Swapping side chains on a minibinder for a bacterial CoA-binding domain

An arginine offers its positive charge from a loop of our target, a bacterial CoA-binding domain-containing protein, at a site it shares with the rings of tyrosines and prolines. Facing it is a 73-residue minibinder. Every structure and outcome here is a computed prediction, and none comes from an experiment.

The target sequence is: MQTETSSFIAILGISDNEDRYSYKAYKKLLENGYKNLIGITPKNISLPAIETVKTLAEIKKPIHTLTIYLSHDKLDDLTESIIKLSPKRIIFNPGTENEKLIKKVTSHNIEIIRGCTLVLLSTDQF

The starting binder is: NEEDDSIFFGKEGLRKFDRRQELMLKVGEFAELVAEKLPGSKRKAFIRWAVKKGYVSEEAAKEMLEFLKRLAQ

Modelled complex:
Amino acid sequence: MQTETSSFIAILGISDNEDRYSYKAYKKLLENGYKNLIGITPKNISLPAIETVKTLAEIKKPIHTLTIYLSHDKLDDLTESIIKLSPKRIIFNPGTENEKLIKKVTSHNIEIIRGCTLVLLSTDQF
Amino acid sequence: NEEDDSIFFGKEGLRKFDRRQELMLKVGEFAELVAEKLPGSKRKAFIRWAVKKGYVSEEAAKEMLEFLKRLAQ
């Protein structure tokens, strides 16, 4: 079952560098009809059709999917913010898996996907 | 551009992350083709045959089989 295109999708670690996989994921999400995109980055960037915020706490919309483009070691300090955000599910792209975080969010009924967001989109499994 | 994004992964970590994404994209594409062209009963045997012949690494085969399990759900 594919995620409804009206759902809010958050990209943790969004980049305006088109060589980055977070940027490619943002473009692929738009191509697949997902219009409600929120990117999280400490950098001052501006991209079409996506709202950017500096922290997870600034997100006021109910997030269906949080897709992670941060190194696993950068996630330790974000655990409480992610739990408070309470997305329906989290996608841990390969190389972003943080086992402590995964254990904690699972105990809060947040669904976990260990998989590549671009692959999920291209194979209609997103 | 890599240094601009080092805040997310570090420079060497970024290269490893990118290579892993590239592998997963190829794995997904191949596994989807296998699911399209072969019945479910033949998919595991084909991938294991490809590993024995050296066409597919054990790492890639493991990921392909995980992908195919998700498709079967």

In the starting model, the binder's first helix carries Asp5, Ile7 and Phe8 to the target's loops, with Phe9 just beyond its end. The second helix presents Leu14, Phe17, Asp18, Arg20, Gln21, Met24 and Leu25, and the fourth adds Phe67 and Leu71. Both chains have an Arg20, and the target's forms salt bridges with binder Asp5 and Asp18. Each round makes swaps in the binder and is compared with the parent sequence, the best design so far.

Would the binder bind better or worse after D4E/F8I/F9S? Far worse, the prediction says. Binder Phe8 nestles against target Gly13, Pro42, Lys43 and Leu70, and Phe9 against target Tyr69, Leu70, Ser71 and Thr96, while Asp4 only grazes Lys43. The variant cannot be placed reliably, but losing both rings probably leaves that surface poorly covered.

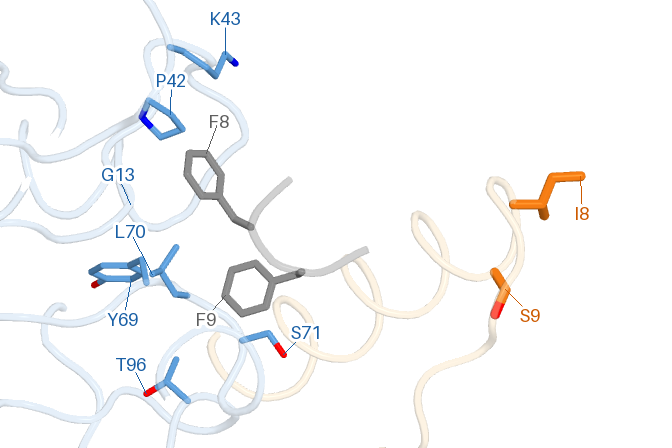
F8I/F9S laid onto the parent's pose near target Pro42, Tyr69 and Leu70, with old side chains gray, new ones orange and target residues blue. Throughout, dashed lines are the polar contacts of just the one model drawn; only those that persist from model to model count as bonds in the text.

Would F9L strengthen how the binder grips the target? No, the predicted grip is much weaker. Leucine keeps this loop position hydrophobic, yet no convincing complex emerges. The surface around target Tyr69 and Leu70 seems to need the breadth of a flat ring.

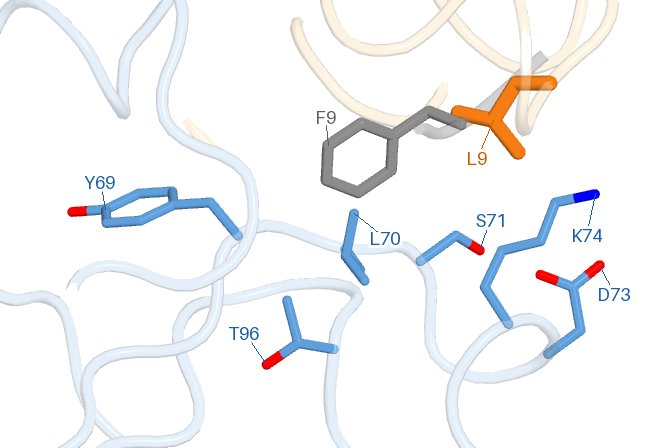
F9L beside target Tyr69, Leu70, Ser71 and Thr96.

What is the expected binding outcome of E2A/F8K/L25F? Probably much diminished binding. Binder Glu2 has no lasting contact, Leu25 rests on target Leu118, and lysine would bring a charge into Phe8's largely nonpolar seat. That charge is a plausible culprit, though the variant's placement is uncertain and the swaps cannot be separated.

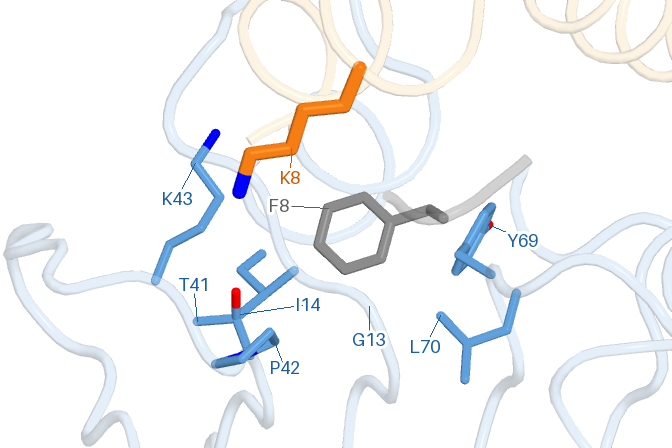
F8K laid onto the parent's pose among target Gly13, Pro42, Lys43 and Leu70.

How is the thermodynamic favourability of binding affected by Q21L? It is predicted to go down. Binder Gln21 lies against target Tyr21 and hydrogen-bonds to the backbone of Pro94. Leucine has similar bulk but no amide to make that bond, which may explain the loss, although its own contacts are unresolved.

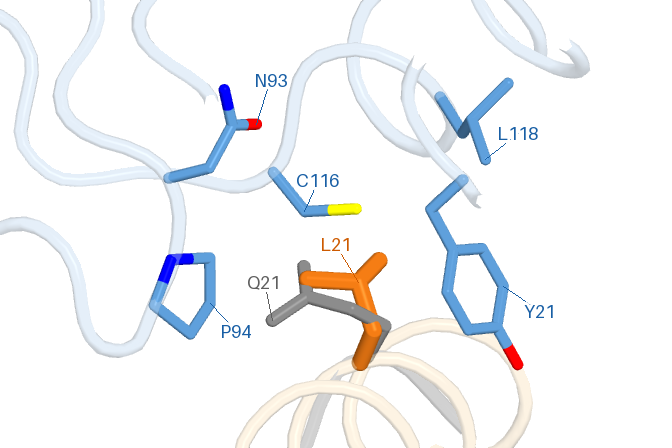
Q21L near target Tyr21, Asn93 and Pro94.

Would the binder bind better or worse after F17Y/D18E/E32L? Far worse, as modelled. Binder Phe17 fits against target Tyr69, Asn93, Pro94 and Thr96, Asp18 pairs with target Arg20, and Glu32, farther along the second helix, skims Ser122 and Thr123. An added hydroxyl or a longer acid could upset the fit, but there is no dependable structure to check.

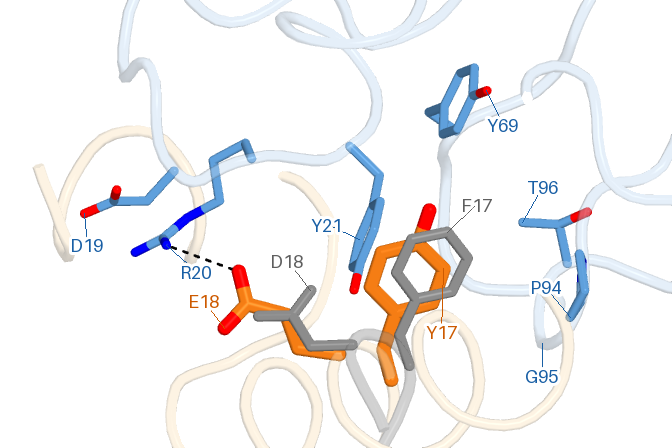
F17Y/D18E with target Arg20, Tyr21, Tyr69 and Pro94.

Would I7P/R48E/F67A strengthen the binder's grip? No, it is computed to weaken it. Binder Ile7 touches target Pro42 and Lys43, Phe67 covers target Val119, Thr123 and Gln125, and Arg48 in the third helix has no regular partner. The new arrangement is unclear. Proline may distort the first helix, and alanine removes most of Phe67's packing surface.

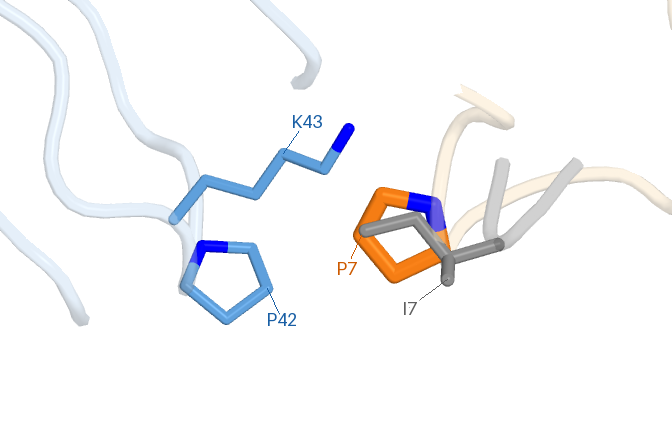
I7P next to target Pro42 and Lys43.

What binding outcome should we expect from L14Y/E22D/L25F? Probably a steep decline. In the binder's second helix, Leu14 leans on target Arg20, Glu22 brushes target Tyr21, and Leu25 meets target Leu118. Rings may be too bulky where the leucines sit, though the model settles on no clear binding mode.

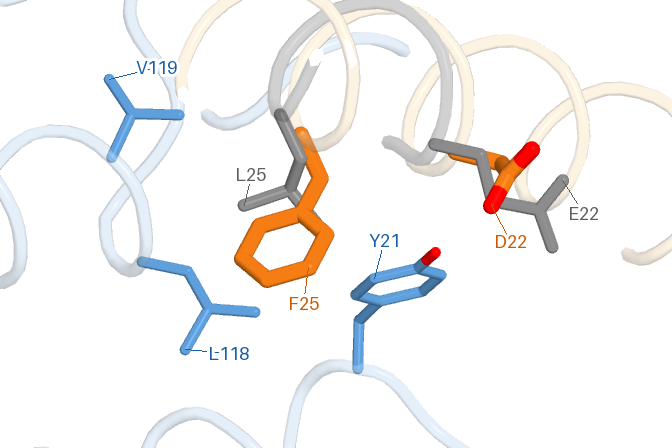
E22D/L25F near target Tyr21, Leu118 and Val119.

How does F8T/L25E/R48E affect the favourability of binding? It falls sharply in the prediction. Threonine is much smaller than binder Phe8, and glutamate at 25 would put a charge against target Leu118. Either could spoil nonpolar packing, an inference from the parent sequence because the variant's position is unreliable.

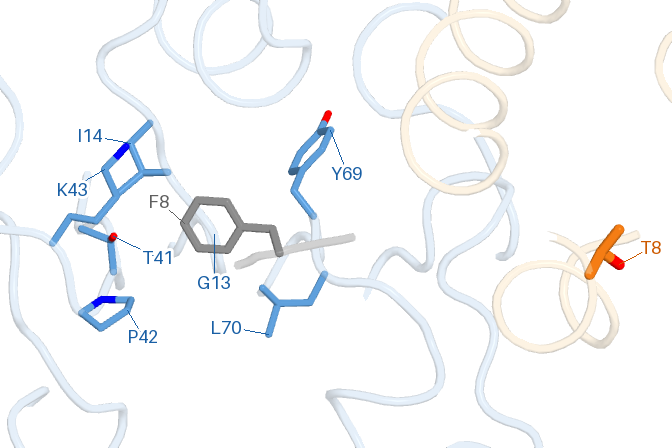
F8T laid onto the parent's pose near target Gly13, Pro42 and Leu70.

Would binding be better or worse after F17W? Far worse, by the calculation. Tryptophan is aromatic too, but it finds no well-defined fit. The space for binder Phe17 among target Tyr69, Asn93, Pro94 and Thr96 appears selective about shape.

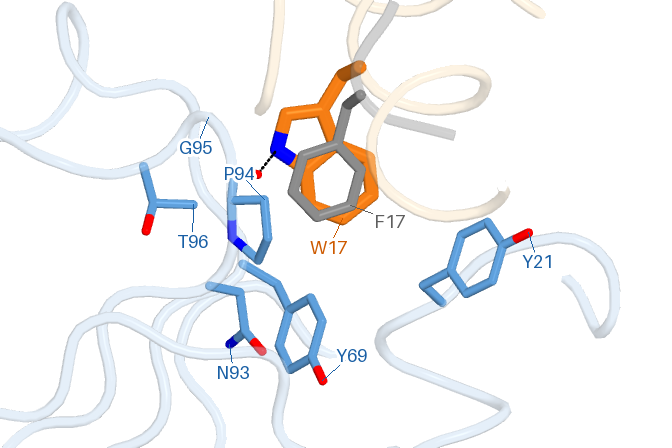
F17W among target Tyr69, Asn93, Pro94 and Thr96.

Would D4E/F9M/F17S tighten the binder's hold? No, it is predicted to loosen it greatly. Binder position 4 stays acidic, while the rings that meet target Tyr69 give way to a flexible chain and a small polar group. Lost aromatic packing is a likely cause, although the resulting geometry is uncertain.

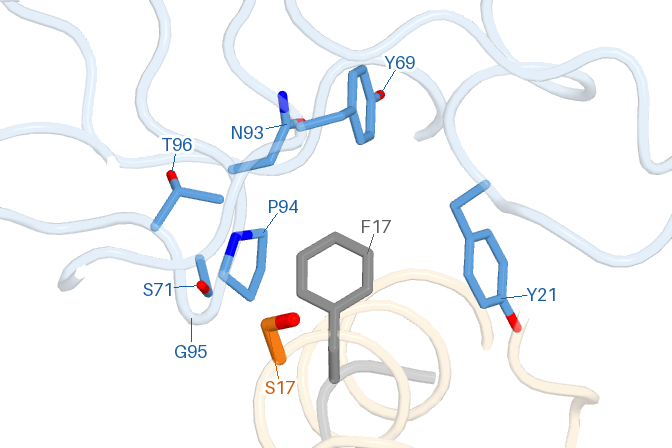
F17S near target Tyr69, Asn93, Pro94 and Thr96.

What is the expected outcome of F8M? Probably diminished binding. Methionine is nonpolar, but it yields no trustworthy complex. Its slender, flexible chain may fill the space by target Gly13, Pro42 and Leu70 less firmly than phenylalanine does.

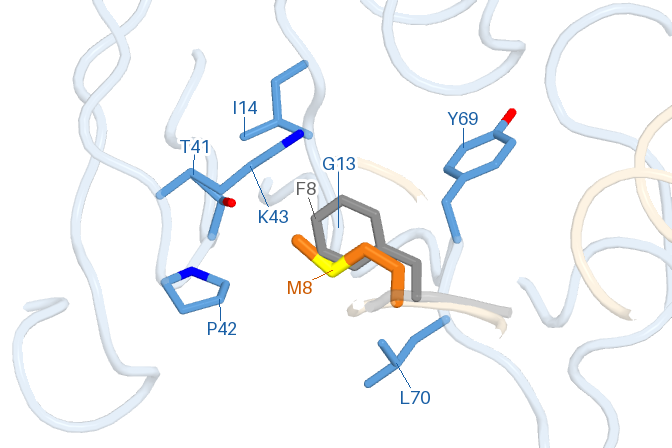
F8M beside target Gly13, Pro42, Lys43 and Leu70.

How is the favourability of binding affected by F17S/D18Q/R20L? As computed, it drops a long way. The binder's second helix gives up the Phe17 ring, the charge that pairs Asp18 with target Arg20, and its own arginine beside target Pro94. With no firm placement for the variant, the blame cannot be divided.

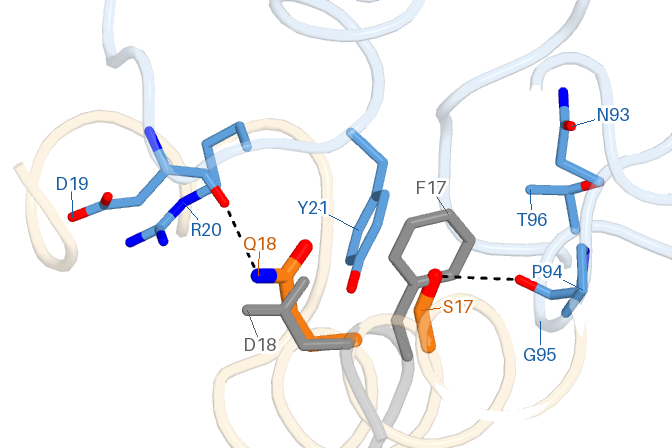
F17S/D18Q with target Arg20, Tyr21, Asn93 and Pro94.

Would the binder fare better or worse with F8T/D18Q/V51I? Its predicted binding is far worse, so the starting design is still the parent sequence. Binder Val51, in the third helix, has no consistent contact. Suspicion therefore falls on the shrunken side chain at 8 and the lost charge at 18, though the new contacts cannot be read.

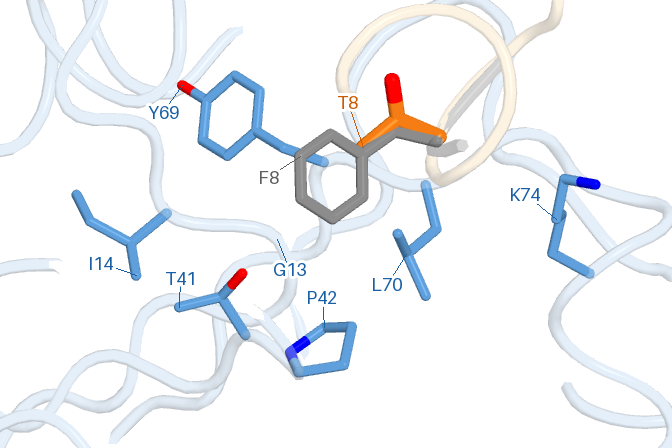
F8T near target Gly13, Thr41, Pro42 and Leu70.

Would G13Q strengthen how the binder grips the target? Yes, it strengthens predicted binding, and the swap joins the parent sequence. Binder Gly13, in the second helix, has no stable contact, whereas glutamine reaches out and hydrogen-bonds to target Asp73. That bond probably helps, and replacing glycine may also steady the helix. Elsewhere, the salt bridge to target Lys43 passes from binder Asp5 to Asp4, Asp5 lets go of target Ser15, and Phe9 leaves target Thr96.

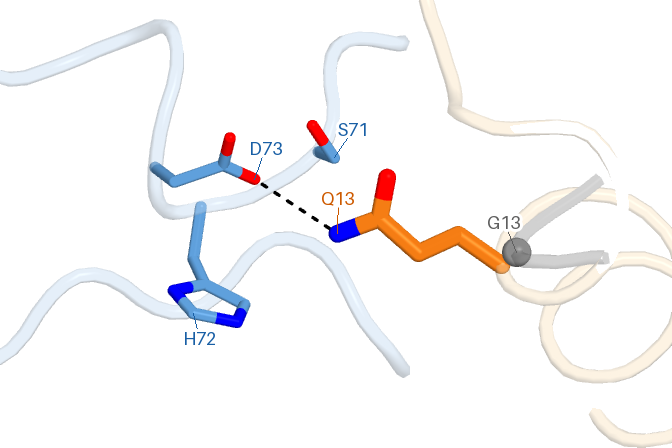
G13Q beside target Ser71, His72 and Asp73.

What is the expected binding outcome of I7Y/E32L/L33K? Probably greatly improved binding, and all three swaps are carried forward. Binder Tyr7 lies against target Pro42 and Lys43, as isoleucine did, but offers a broader face. Leu32 settles against target Thr123, which glutamate hardly reached and whose methyl group suits a nonpolar neighbour. Position 33 stays out of the interface.

The binder's third helix also engages: Ile47 meets target Thr123, Val51 meets Val119, and Tyr55 hydrogen-bonds to the backbone of Phe92. Meanwhile binder Phe17 and Met24 draw away from target Pro94. The gain may come from this wider resettling, and no single swap can claim it.

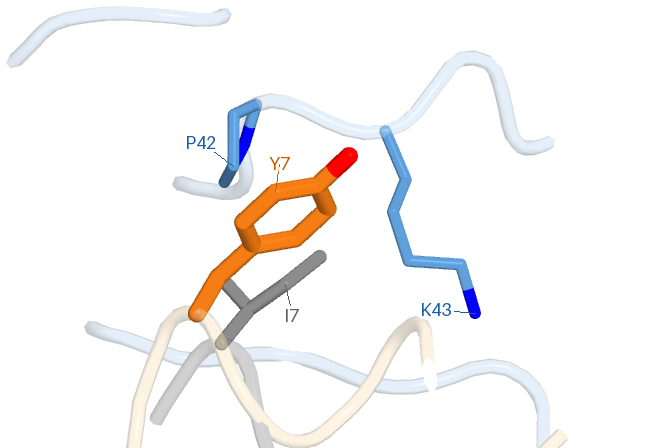
I7Y with target Pro42 and Lys43.

How is the favourability of binding affected by F8L/Q13E/D18N? It is predicted to be about the same, and the parent sequence is kept. Binder Leu8 still touches target Gly13 and Leu70 and keeps a backbone hydrogen bond with Ser71, but loses Thr41 and Pro42. Glu13 bonds to target Ser71 in place of Asp73, and Asn18 stays on target Tyr21 without the salt bridge to Arg20. New contacts, including a hydrogen bond from binder Tyr7 to target Thr41, may offset the losses.

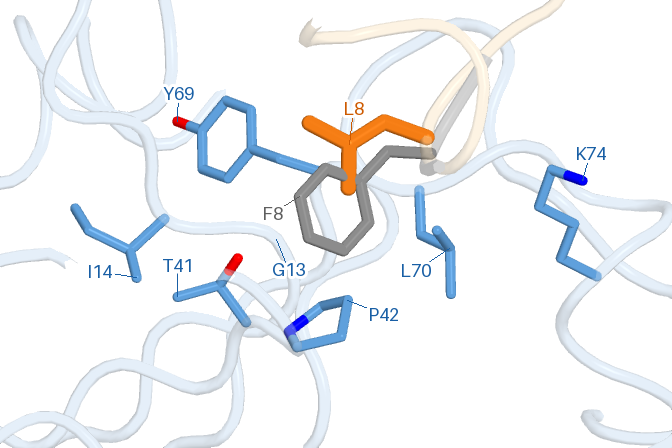
F8L among target Gly13, Thr41, Pro42 and Leu70.

Would the binder bind better or worse after R20L? Far worse, according to the model. Leucine touches target Pro94 just as arginine does, so the local contact does not explain it. Farther off, binder Ile47 and Val51 slide from target Thr123 and Val119 to Gln125, and Tyr55 loses its bond to target Phe92. The binder's arginine may help keep the third helix in position.

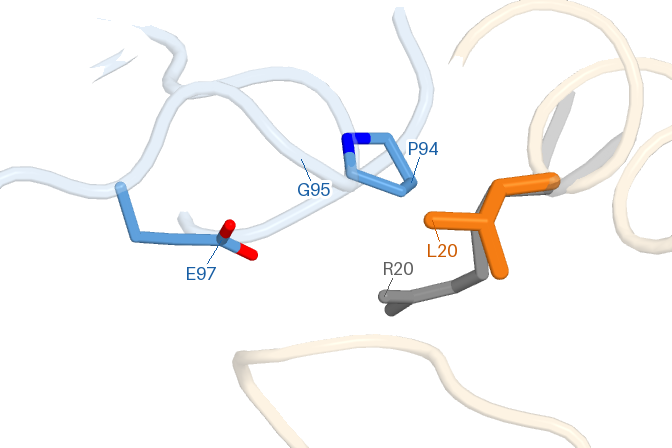
R20L near target Pro94, Gly95 and Glu97.

Would D4W/D18I/R20F strengthen the grip? No, it is expected to weaken it severely. Hydrophobic side chains replace the binder acids that pair with target Lys43 and Arg20, as well as the binder's own Arg20. No credible arrangement emerges, and any of these lost charges could contribute.

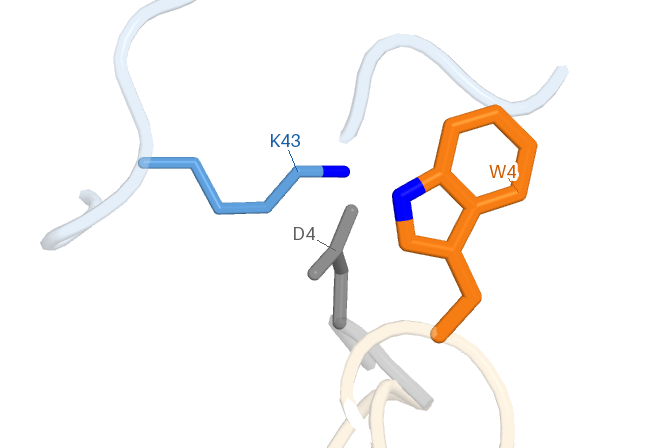
D4W laid onto the parent's pose beside target Lys43.

What is the expected binding outcome of F17Y? Probably much diminished binding, so the swap is dropped. Binder Tyr17 keeps target Tyr69 and Thr96, loses Asn93, and picks up Tyr21, Pro94 and Gly95. Binder Arg20 gains a salt bridge to target Glu97, but Asp4 loses its bridge to target Lys43, Tyr7 leaves that lysine, and Phe8 leaves target Thr41. Making room for the hydroxyl may shift the binder at the first helix's expense.

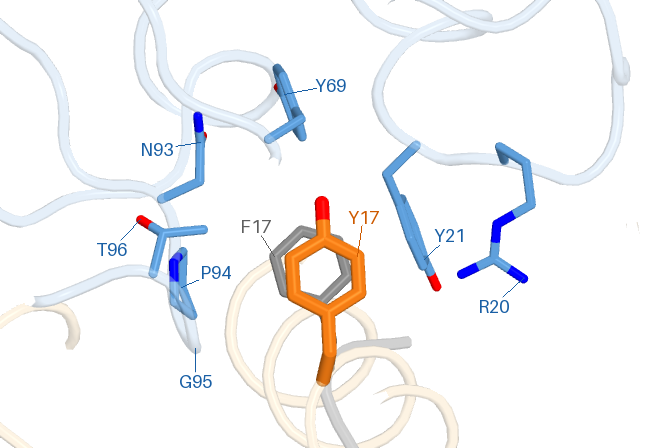
F17Y among target Tyr21, Tyr69, Asn93, Pro94 and Thr96.

The best design overall carries I7Y/G13Q/E32L/L33K. It is predicted to bind far better than the start, with a confidently modelled interface, and its sequence is: NEEDDSYFFGKEQLRKFDRRQELMLKVGEFALKVAEKLPGSKRKAFIRWAVKKGYVSEEAAKEMLEFLKRLAQ

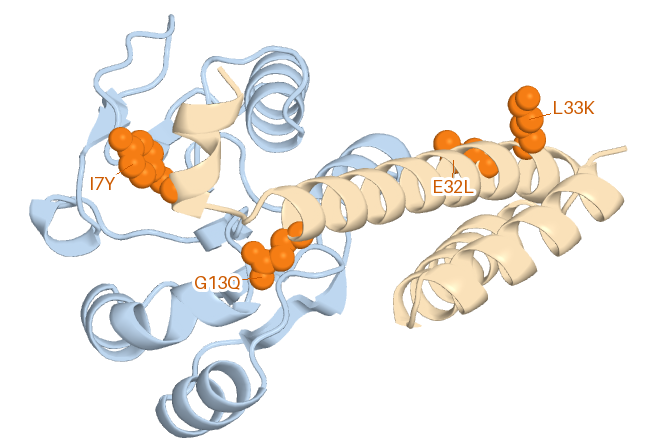
The final complex, with the target pale blue, the binder pale orange and the side chains that differ from the start as orange spheres.

What does this target want from a binder? The predictions favor closely fitted nonpolar side chains against its loops, especially phenylalanine at binder positions 9 and 17 around target Tyr69. Position 8 also suits phenylalanine, though leucine is tolerated alongside other swaps. Around this core they favor polar side chains: binder Gln13 bonding to target Asp73, Gln21 bonding to the backbone of target Pro94, and Arg20 beside that proline. Binder acids at 4, 5 and 18 complement target Lys43 and Arg20, although the charge at 18 is dispensable in one combination.

The predictions also favor Tyr7, Leu32 and Lys33 as a set, with binder Ile47, Val51 and Tyr55 reaching target Thr123, Val119 and Phe92. They argue against small or charged residues in the aromatic core, methionine at 8, leucine at 9, 20 or 21, and enlarging Phe17 by even a hydroxyl.